A lone arginine sat among the valines, methionine and phenylalanines of this site on a DUF4437 domain-containing protein from Gammaproteobacteria, with a polar loop nearby. The binder was a nanobody. All structures and binding effects described here came from computation, and none was measured in an experiment.

Target sequence: MKKFILLIASIIFSQALHAADDIKSVVLKEEKKQFVTVMDPIQFADVYGDASTKSYGRFGKFPANFETPMHVHSHGYRAIVVKGLMTNPFGDEKNAPVMKPGSFWSVKAGDNHKTACVSDVSCEFFVYSEHSFDFKVVDEK

Starting nanobody: QLQLVESGGGLVQAGGSMRLSCAASRNIIDDEMGWHRQAPGKQRELVAKIYDGKTYYADSVKGRFTISRDNTKNTVYLQMNSLKVEDTAVYYCAAIEPKSMNPYWGQGTQVTVSS

The two are predicted to dock like this:
């Protein structure tokens, strides 16, 4: 008689037991933002979380007329334009919509894209994700 | 995670020299390392940075300050010569992790330059 019964009791809850978020009640006033250049000329001002290992929210700032190289992320994010005019072309898109303040965009993990400030004034956006952030430049051909 | 601990700050007369050190809790060979400073009531400003063998200096310190690193000790230095009263600030060591674009900061060390 083989003991098949032993396998039943061990398959329990492998589920993520921990769904608690790390969001705290906070107000960050405009003048309290602390932008730091994290990859010249890209700046971030952190608000919550930790982009290196977990969920995060932070303001990003681009100088006027700046475009990132083509890149991908291991995890997606969502963003809202706060200041200036921005674009976010995917792949080889030529006529990406111009996003004014209040516009939203999102990026799926693995999607090739660029992000640009297309105004003559600097751009600012708020970016957030439930997952960590990375930045991997993609070779262009 | 990365922890940074600054040391070497204090009081110095104008025209003097001082060296700041920043000890990192892990290997920092692939990180952009830098020094920032913040005077009371002012925004934090970049002073010097070093990444991939290249250095940058703010115009206000160029020719007077030198950033260097010793990867075998996981330590970054700021040599400050010809100090001026306007160099008075809290100096912060910073590391930027390239993959995440995530900054890490030390606790800061006070540098006070007296006339």
């Amino acid at each position: 008689m083989k003991k098949f019964i032993l396998l039943i009791a061990s398959i329990i809850f492998s589920q993520a037991l921990h769904a608690a978020d790390d969001i705290k009640s906070v107000v960050l006033k405009e003048e309290k933002k602390q932008f730091v250049t994290v990859m010249d000329p890209i700046q971030f001002a952190d608000v919550y979380g930790d982009a290196s290992t977990k969920s995060y929210g932070r303001f990003g700032k681009f100088p006027a007329n700046f475009e990132t190289p083509m890149h991908v992320h291991s995890h997606g994010y969502r963003a809202i334009v706060v200041k200036g005019l921005m674009t976010n072309p995917f792949g080889d898109e030529k006529n990406a919509p111009v996003m004014k303040p209040g516009s939203f965009w999102s990026v799926k993990a693995g999607d090739n894209h660029k992000t640009a400030c297309v105004s003559d004034v600097s751009c600012e956006f708020f970016v957030y994700s439930e997952h960590s952030f990375d930045f991997k430049v993609v070779d262009e051909k | 995670q990365l922890q940074l601990v600054e040391s070497g700050g204090g009081l110095v007369q104008a025209g003097g020299s001082m060296r700041l050190s920043c000890a990192a809790s892990r290997n920092i060979i692939d990180d952009e390392m830098g020094w920032h400073r913040q005077a009371p009531g002012k925004q934090r400003e970049l002073v010097a940075k070093i990444y991939d063998g290249k250095t940058y200096y703010a115009d206000s310190v160029k020719g007077r300050f030198t950033i260097s690193r010793d990867n075998t000790k996981n330590t970054v230095y700021l040599q400050m010569n010809s100090l001026k009263v306007e160099d008075t600030a809290v100096y912060y060591c910073a590391a930027i992790e390239p993959k995440s674009m995530n900054p890490y900061w030390g606790q800061g060390t006070q540098v006070t330059v007296s006339s």

Numbering is sequential along each chain and follows no antibody scheme. The starting design engaged mainly through CDR3. Its M101 lay against target V38, M39, F44, F133 and F135, while the backbones of its S100 and M101 hydrogen-bonded to the arginine, R58. Each variant was built on the best design so far, the incumbent.

E97D/P98L, in CDR3, was predicted to improve binding and became the incumbent. Binder D97 only grazed target S52, as the glutamate had. P98 had made no steady contact, whereas the leucine brushed target V38 and M39. Extra nonpolar contact or a freer backbone may have helped, but neither substitution was tested alone.

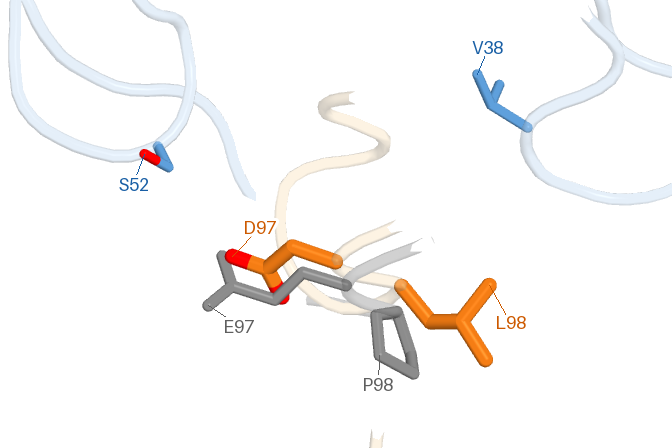
E97D/P98L near target V38 and S52, with old side chains gray, new ones orange and target residues blue. Only one of the repeated predictions is pictured each time, with dashes for its possible hydrogen bonds; the text goes by what most predictions agree on, which may be fewer bonds.

S100V ranked worse. The serine had rested against target S52 and bonded through its backbone to R58. Valine lay against target D134 instead, and binder Y104 lost its hydrogen bond to target S52, although binder P103 gained contact with target V38. The branched side chain probably shifted the loop.

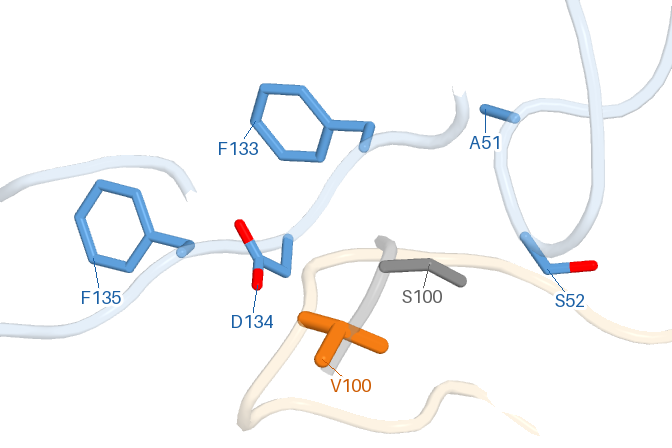
S100V with target A51, S52, F133, D134 and F135.

S100P/N102R was predicted to destabilize the complex severely. In the incumbent, S100 held target S52 and R58, while binder N102 touched target A51 and hydrogen-bonded to its backbone. The variant could not be placed reliably, so its contacts were unknown. Either proline's rigidity or arginine's length could have disturbed CDR3.

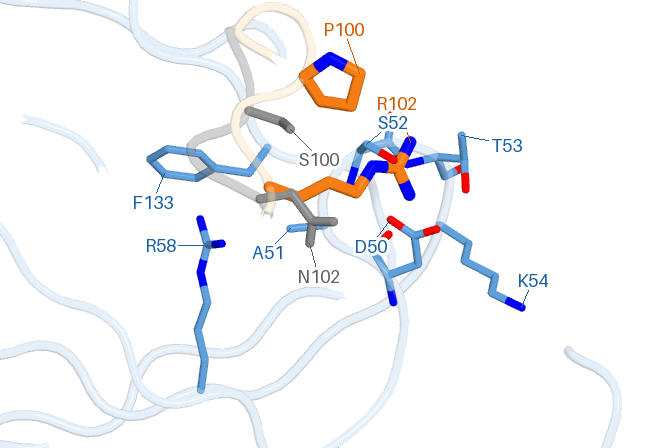
S100P/N102R laid onto the incumbent's pose, near target A51, S52 and R58.

Y56K, in CDR2, ranked about the same and was not kept. Neither tyrosine nor lysine made steady contact with the target, consistent with a position outside the interface.

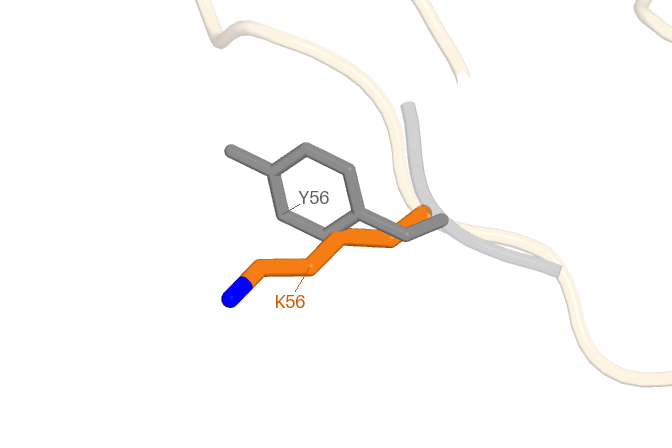
Y56K, with no target residue close enough to draw.

K99V/S100V came out far behind in the prediction. Binder K99 had shared a backbone hydrogen bond with target F135, beside the contacts of binder S100, and no dependable pose emerged with the valines. Adjacent beta-branched residues may have restricted a backbone that itself bonded to the target.

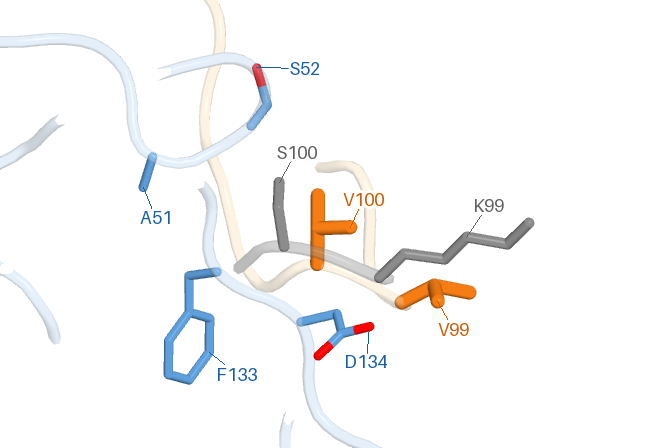
K99V/S100V beside target A51, S52, F133 and D134.

N102R alone was expected to reduce affinity sharply. The asparagine had bonded to the backbone of target A51, whereas arginine left the binding mode unresolved, even without the earlier proline. A long cation may have fitted poorly near target K54 and R58.

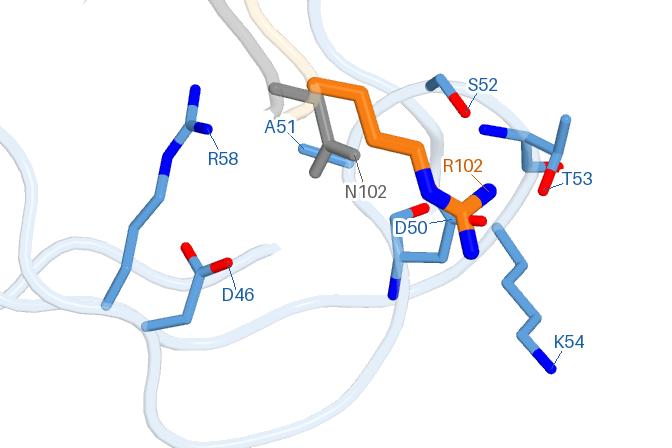
N102R superimposed on the incumbent's pose, among target D46, A51, K54 and R58.

P103L ranked far worse. This CDR3 proline had lain against target V36 and D46, and the leucine variant found no convincing placement. Since leucine is also nonpolar, the ring's compact shape or its restraint on the backbone probably mattered.

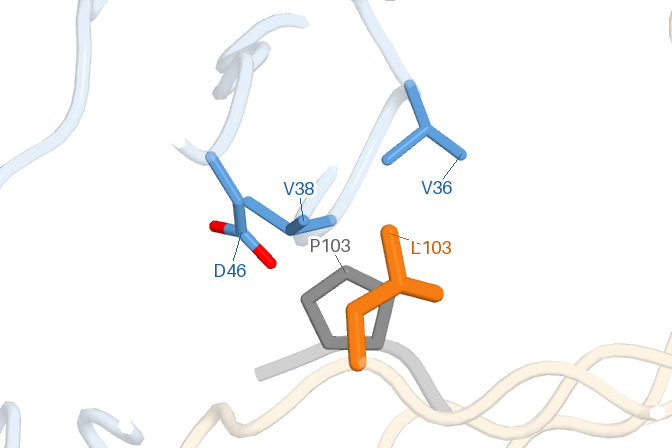
P103L laid onto the incumbent's pose, with target V36, V38 and D46.

S100W/N102I was predicted to impair binding greatly. Small polar side chains that had met target S52 and A51 became larger and hydrophobic, and the complex could not be modelled with confidence. Crowding and loss of the asparagine's hydrogen bond were both plausible causes.

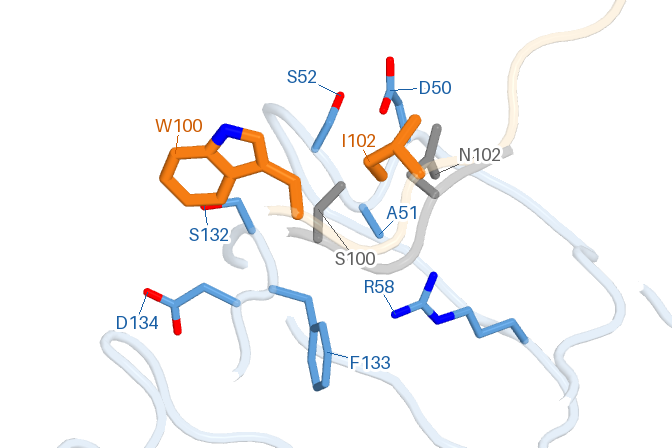
S100W/N102I overlaid on the incumbent's pose, near target A51, S52, R58 and F133.

N102L came out far behind in the prediction, without a trustworthy pose. Leucine resembles asparagine in shape, but its side chain cannot hydrogen-bond to target A51. Together with N102R, this suggested that the position needed both compactness and polarity.

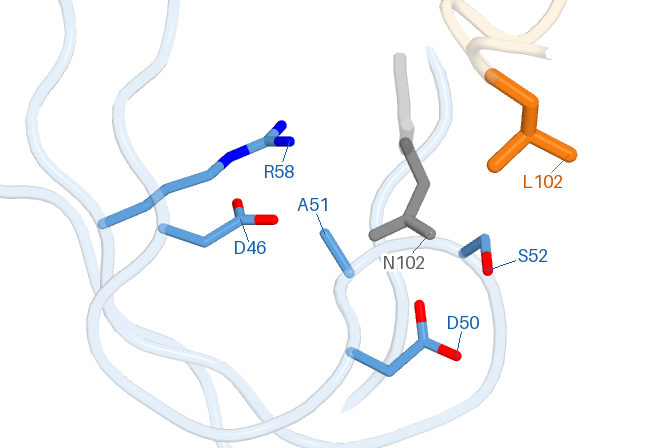
N102L among target D46, D50, A51, S52 and R58.

M101I was predicted to destabilize the complex strongly. The incumbent's methionine had occupied a hydrophobic pocket of target V38, M39, I42, F44, F133 and F135, while isoleucine gave no reliable arrangement. Hydrophobicity alone seemed insufficient, perhaps because isoleucine is shorter and branches next to the backbone.

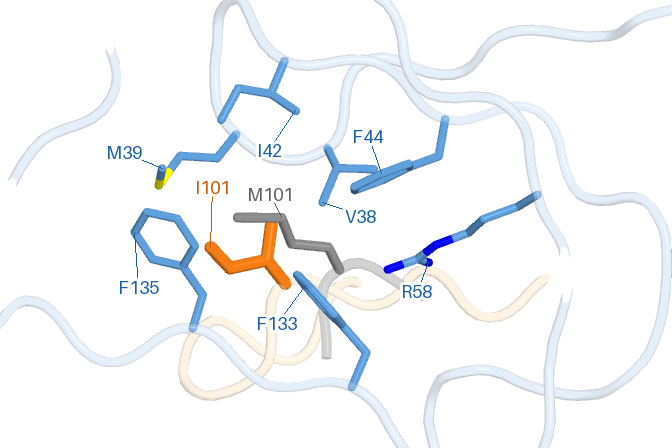
M101I with target V38, M39, I42, F44, F133 and F135.

S100P/M101F ranked far worse. It altered both binder residues whose backbones had held target R58, and its placement was uncertain. A rigid ring may not have fitted the methionine's pocket, but the proline could equally have been responsible.

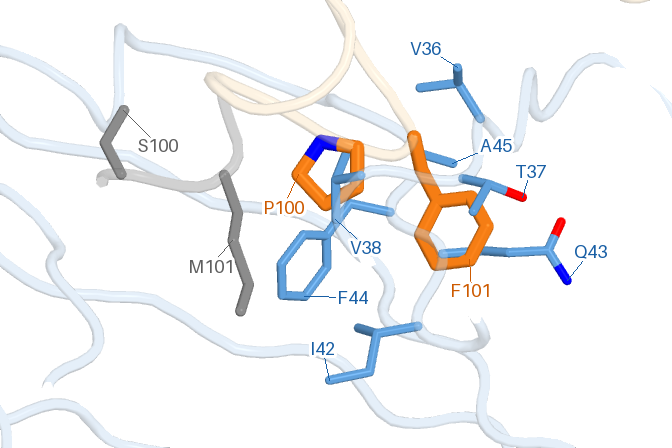
S100P/M101F laid onto the incumbent's pose, beside target V36, V38, I42 and F44.

I96W/N102Q was expected to reduce affinity greatly. Binder I96 had leaned on target V38, and binder N102 on target A51, but no credible pose showed where their replacements went. Glutamine kept the amide on a longer arm and tryptophan added bulk, so either might have outgrown its space.

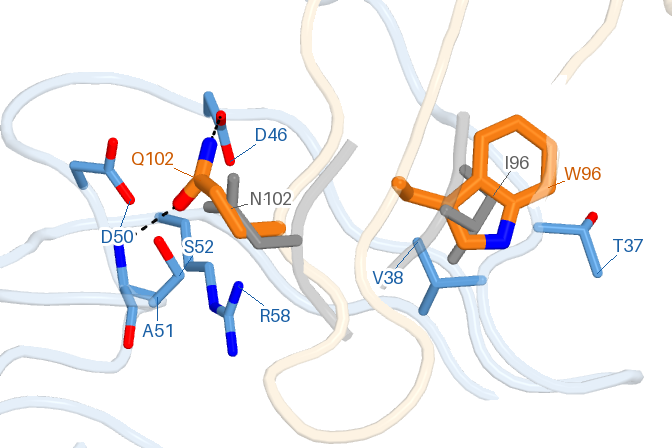
I96W/N102Q near target V38, D46, A51, S52 and R58.

D31L, in CDR1, came out ahead in the prediction and joined E97D/P98L in the incumbent. Neither aspartate nor leucine touched the target steadily, so the contacts did not explain the gain.

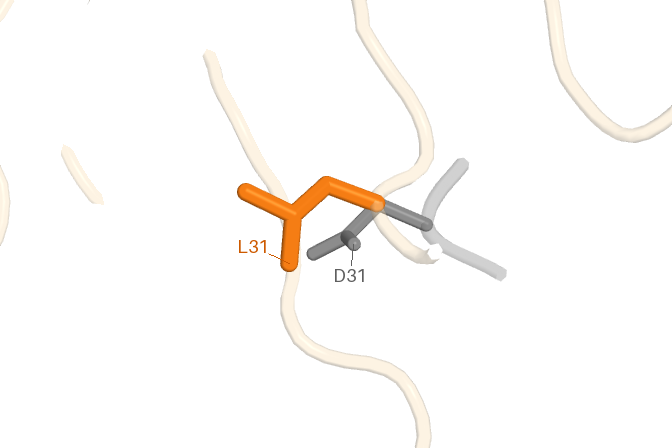
D31L, with no target residue within drawing range.

K99G/S100D was predicted to impair binding. K99 only skimmed the target in this incumbent, and glycine restored the backbone bond to target F135. Aspartate, however, gave up the serine's contacts with target S52 and R58 and merely brushed F133, D134 and F135. Binder Y104 also lost target D50, and binder P103 lost target D46. New hydrogen bonds from binder Q43 and N102, to the backbone of target E31 and to R58 respectively, apparently did not compensate. As with S100V, replacing the serine seemed to unseat the loop.

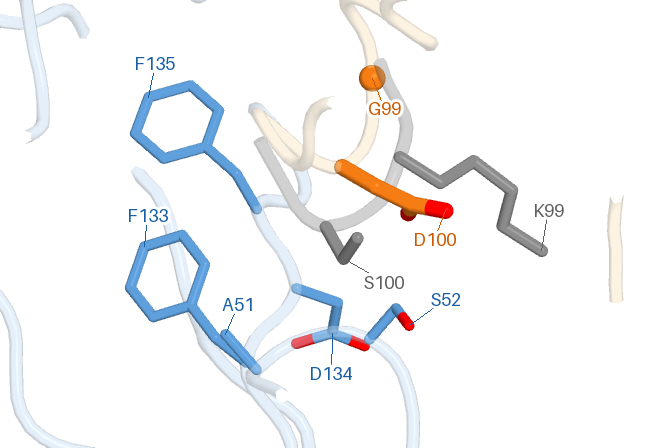
K99G/S100D with target A51, S52, F133, D134 and F135.

I96L/M101G ranked far worse and had no well-defined pose. Glycine removed the side chain that had filled the hydrophobic pocket, the likelier cause, although the change at binder position 96, against target V38, was not isolated.

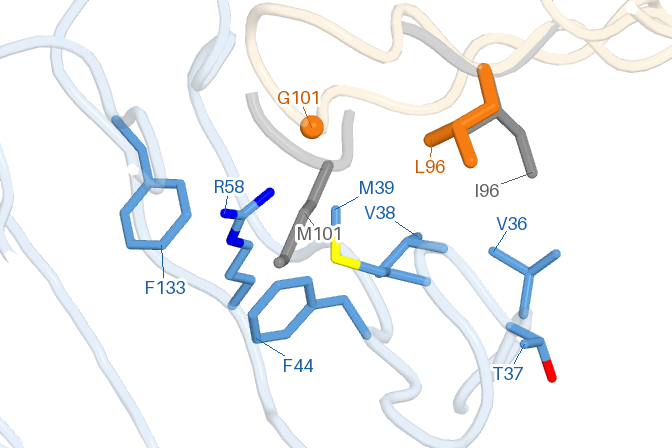
I96L/M101G overlaid on the incumbent's pose, near target V38, M39, F44 and F133.

D97V/N102T was predicted to stabilize the complex and became the incumbent. Valine, like the aspartate, made only glancing contact with target S52. Threonine exchanged the asparagine's hold on target A51 for packing and a hydrogen bond with S52, and binder S100 gained its own bond to that serine. This fitted a preference for a compact polar residue at binder position 102, though the valine may also have contributed.

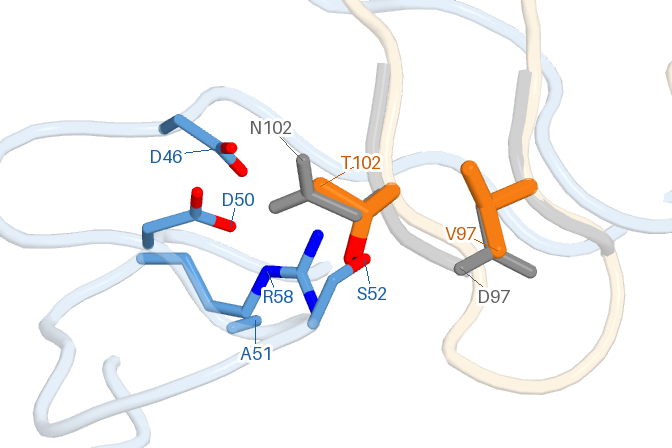
D97V/N102T beside target D46, D50, A51, S52 and R58.

M101L/Y104I came out behind in the prediction. Leucine kept the backbone bond to target R58 and most of the methionine's pocket contacts, but missed target I42. Isoleucine lost the tyrosine's hydrogen bonds to target D50 and S52 and scarcely reached either. Binder S100 and T102 also lost their bonds to target S52, although T102 gained one to target R58. Poorer pocket filling and a thinner polar network could each have contributed.

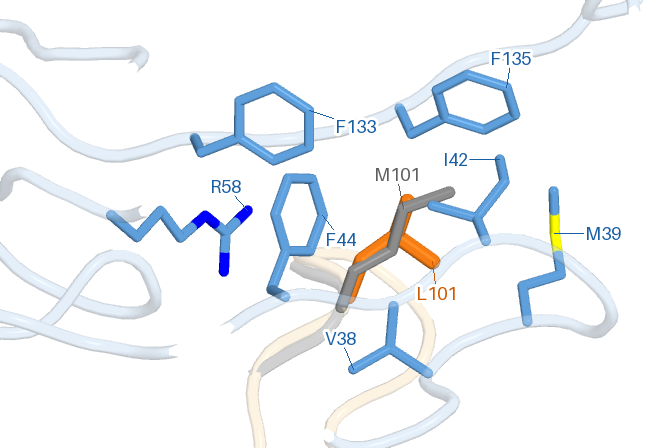
M101L among target V38, M39, I42, F44, R58, F133 and F135.

S100V/M101F was expected to reduce affinity sharply. It replaced the serine bonded to target S52 and the methionine in the pocket, and yielded no reliable complex. S100V alone had done less harm in an earlier incumbent, which hinted that phenylalanine added to the damage.

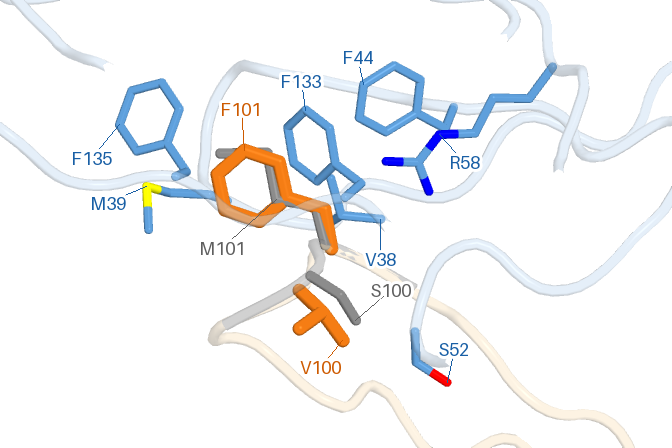
S100V/M101F with target V38, F44, S52, R58, F133 and F135.

The best design overall carried D31L/E97V/P98L/N102T relative to the start. It ranked far better than the starting nanobody, and its interface was predicted with moderate confidence.

Final nanobody: QLQLVESGGGLVQAGGSMRLSCAASRNIIDLEMGWHRQAPGKQRELVAKIYDGKTYYADSVKGRFTISRDNTKNTVYLQMNSLKVEDTAVYYCAAIVLKSMTPYWGQGTQVTVSS

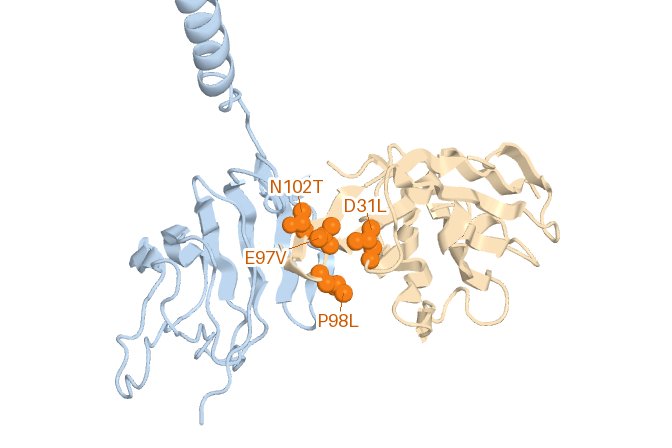
The final complex, with the target pale blue, the binder pale orange and side chains that differ from the start as orange spheres.

The predictions favored a CDR3 that combined a hydrophobic anchor with small polar neighbors. The anchor was binder M101, whose flexible, unbranched side chain reached target V38, M39, I42, F44, F133 and F135. On either side, binder S100 and T102 offered hydroxyls to target S52, while the backbone of binder residues 99 to 101 bonded to target F135 and R58. Binder Y104 added hydrogen bonds to target D50 and S52, and the nonpolar surfaces of binder I96, P103 and W105 covered target V36 and V38.

The substitutions to avoid, by these predictions, were isoleucine at binder position 101, valine at 100, arginine or leucine at 102, and leucine at 103. Every other replacement of S100 or M101 also fell behind, though always paired with a second substitution. The favored binder kept methionine in the pocket, proline at 103, and compact hydrogen-bonding side chains facing the target's polar loop.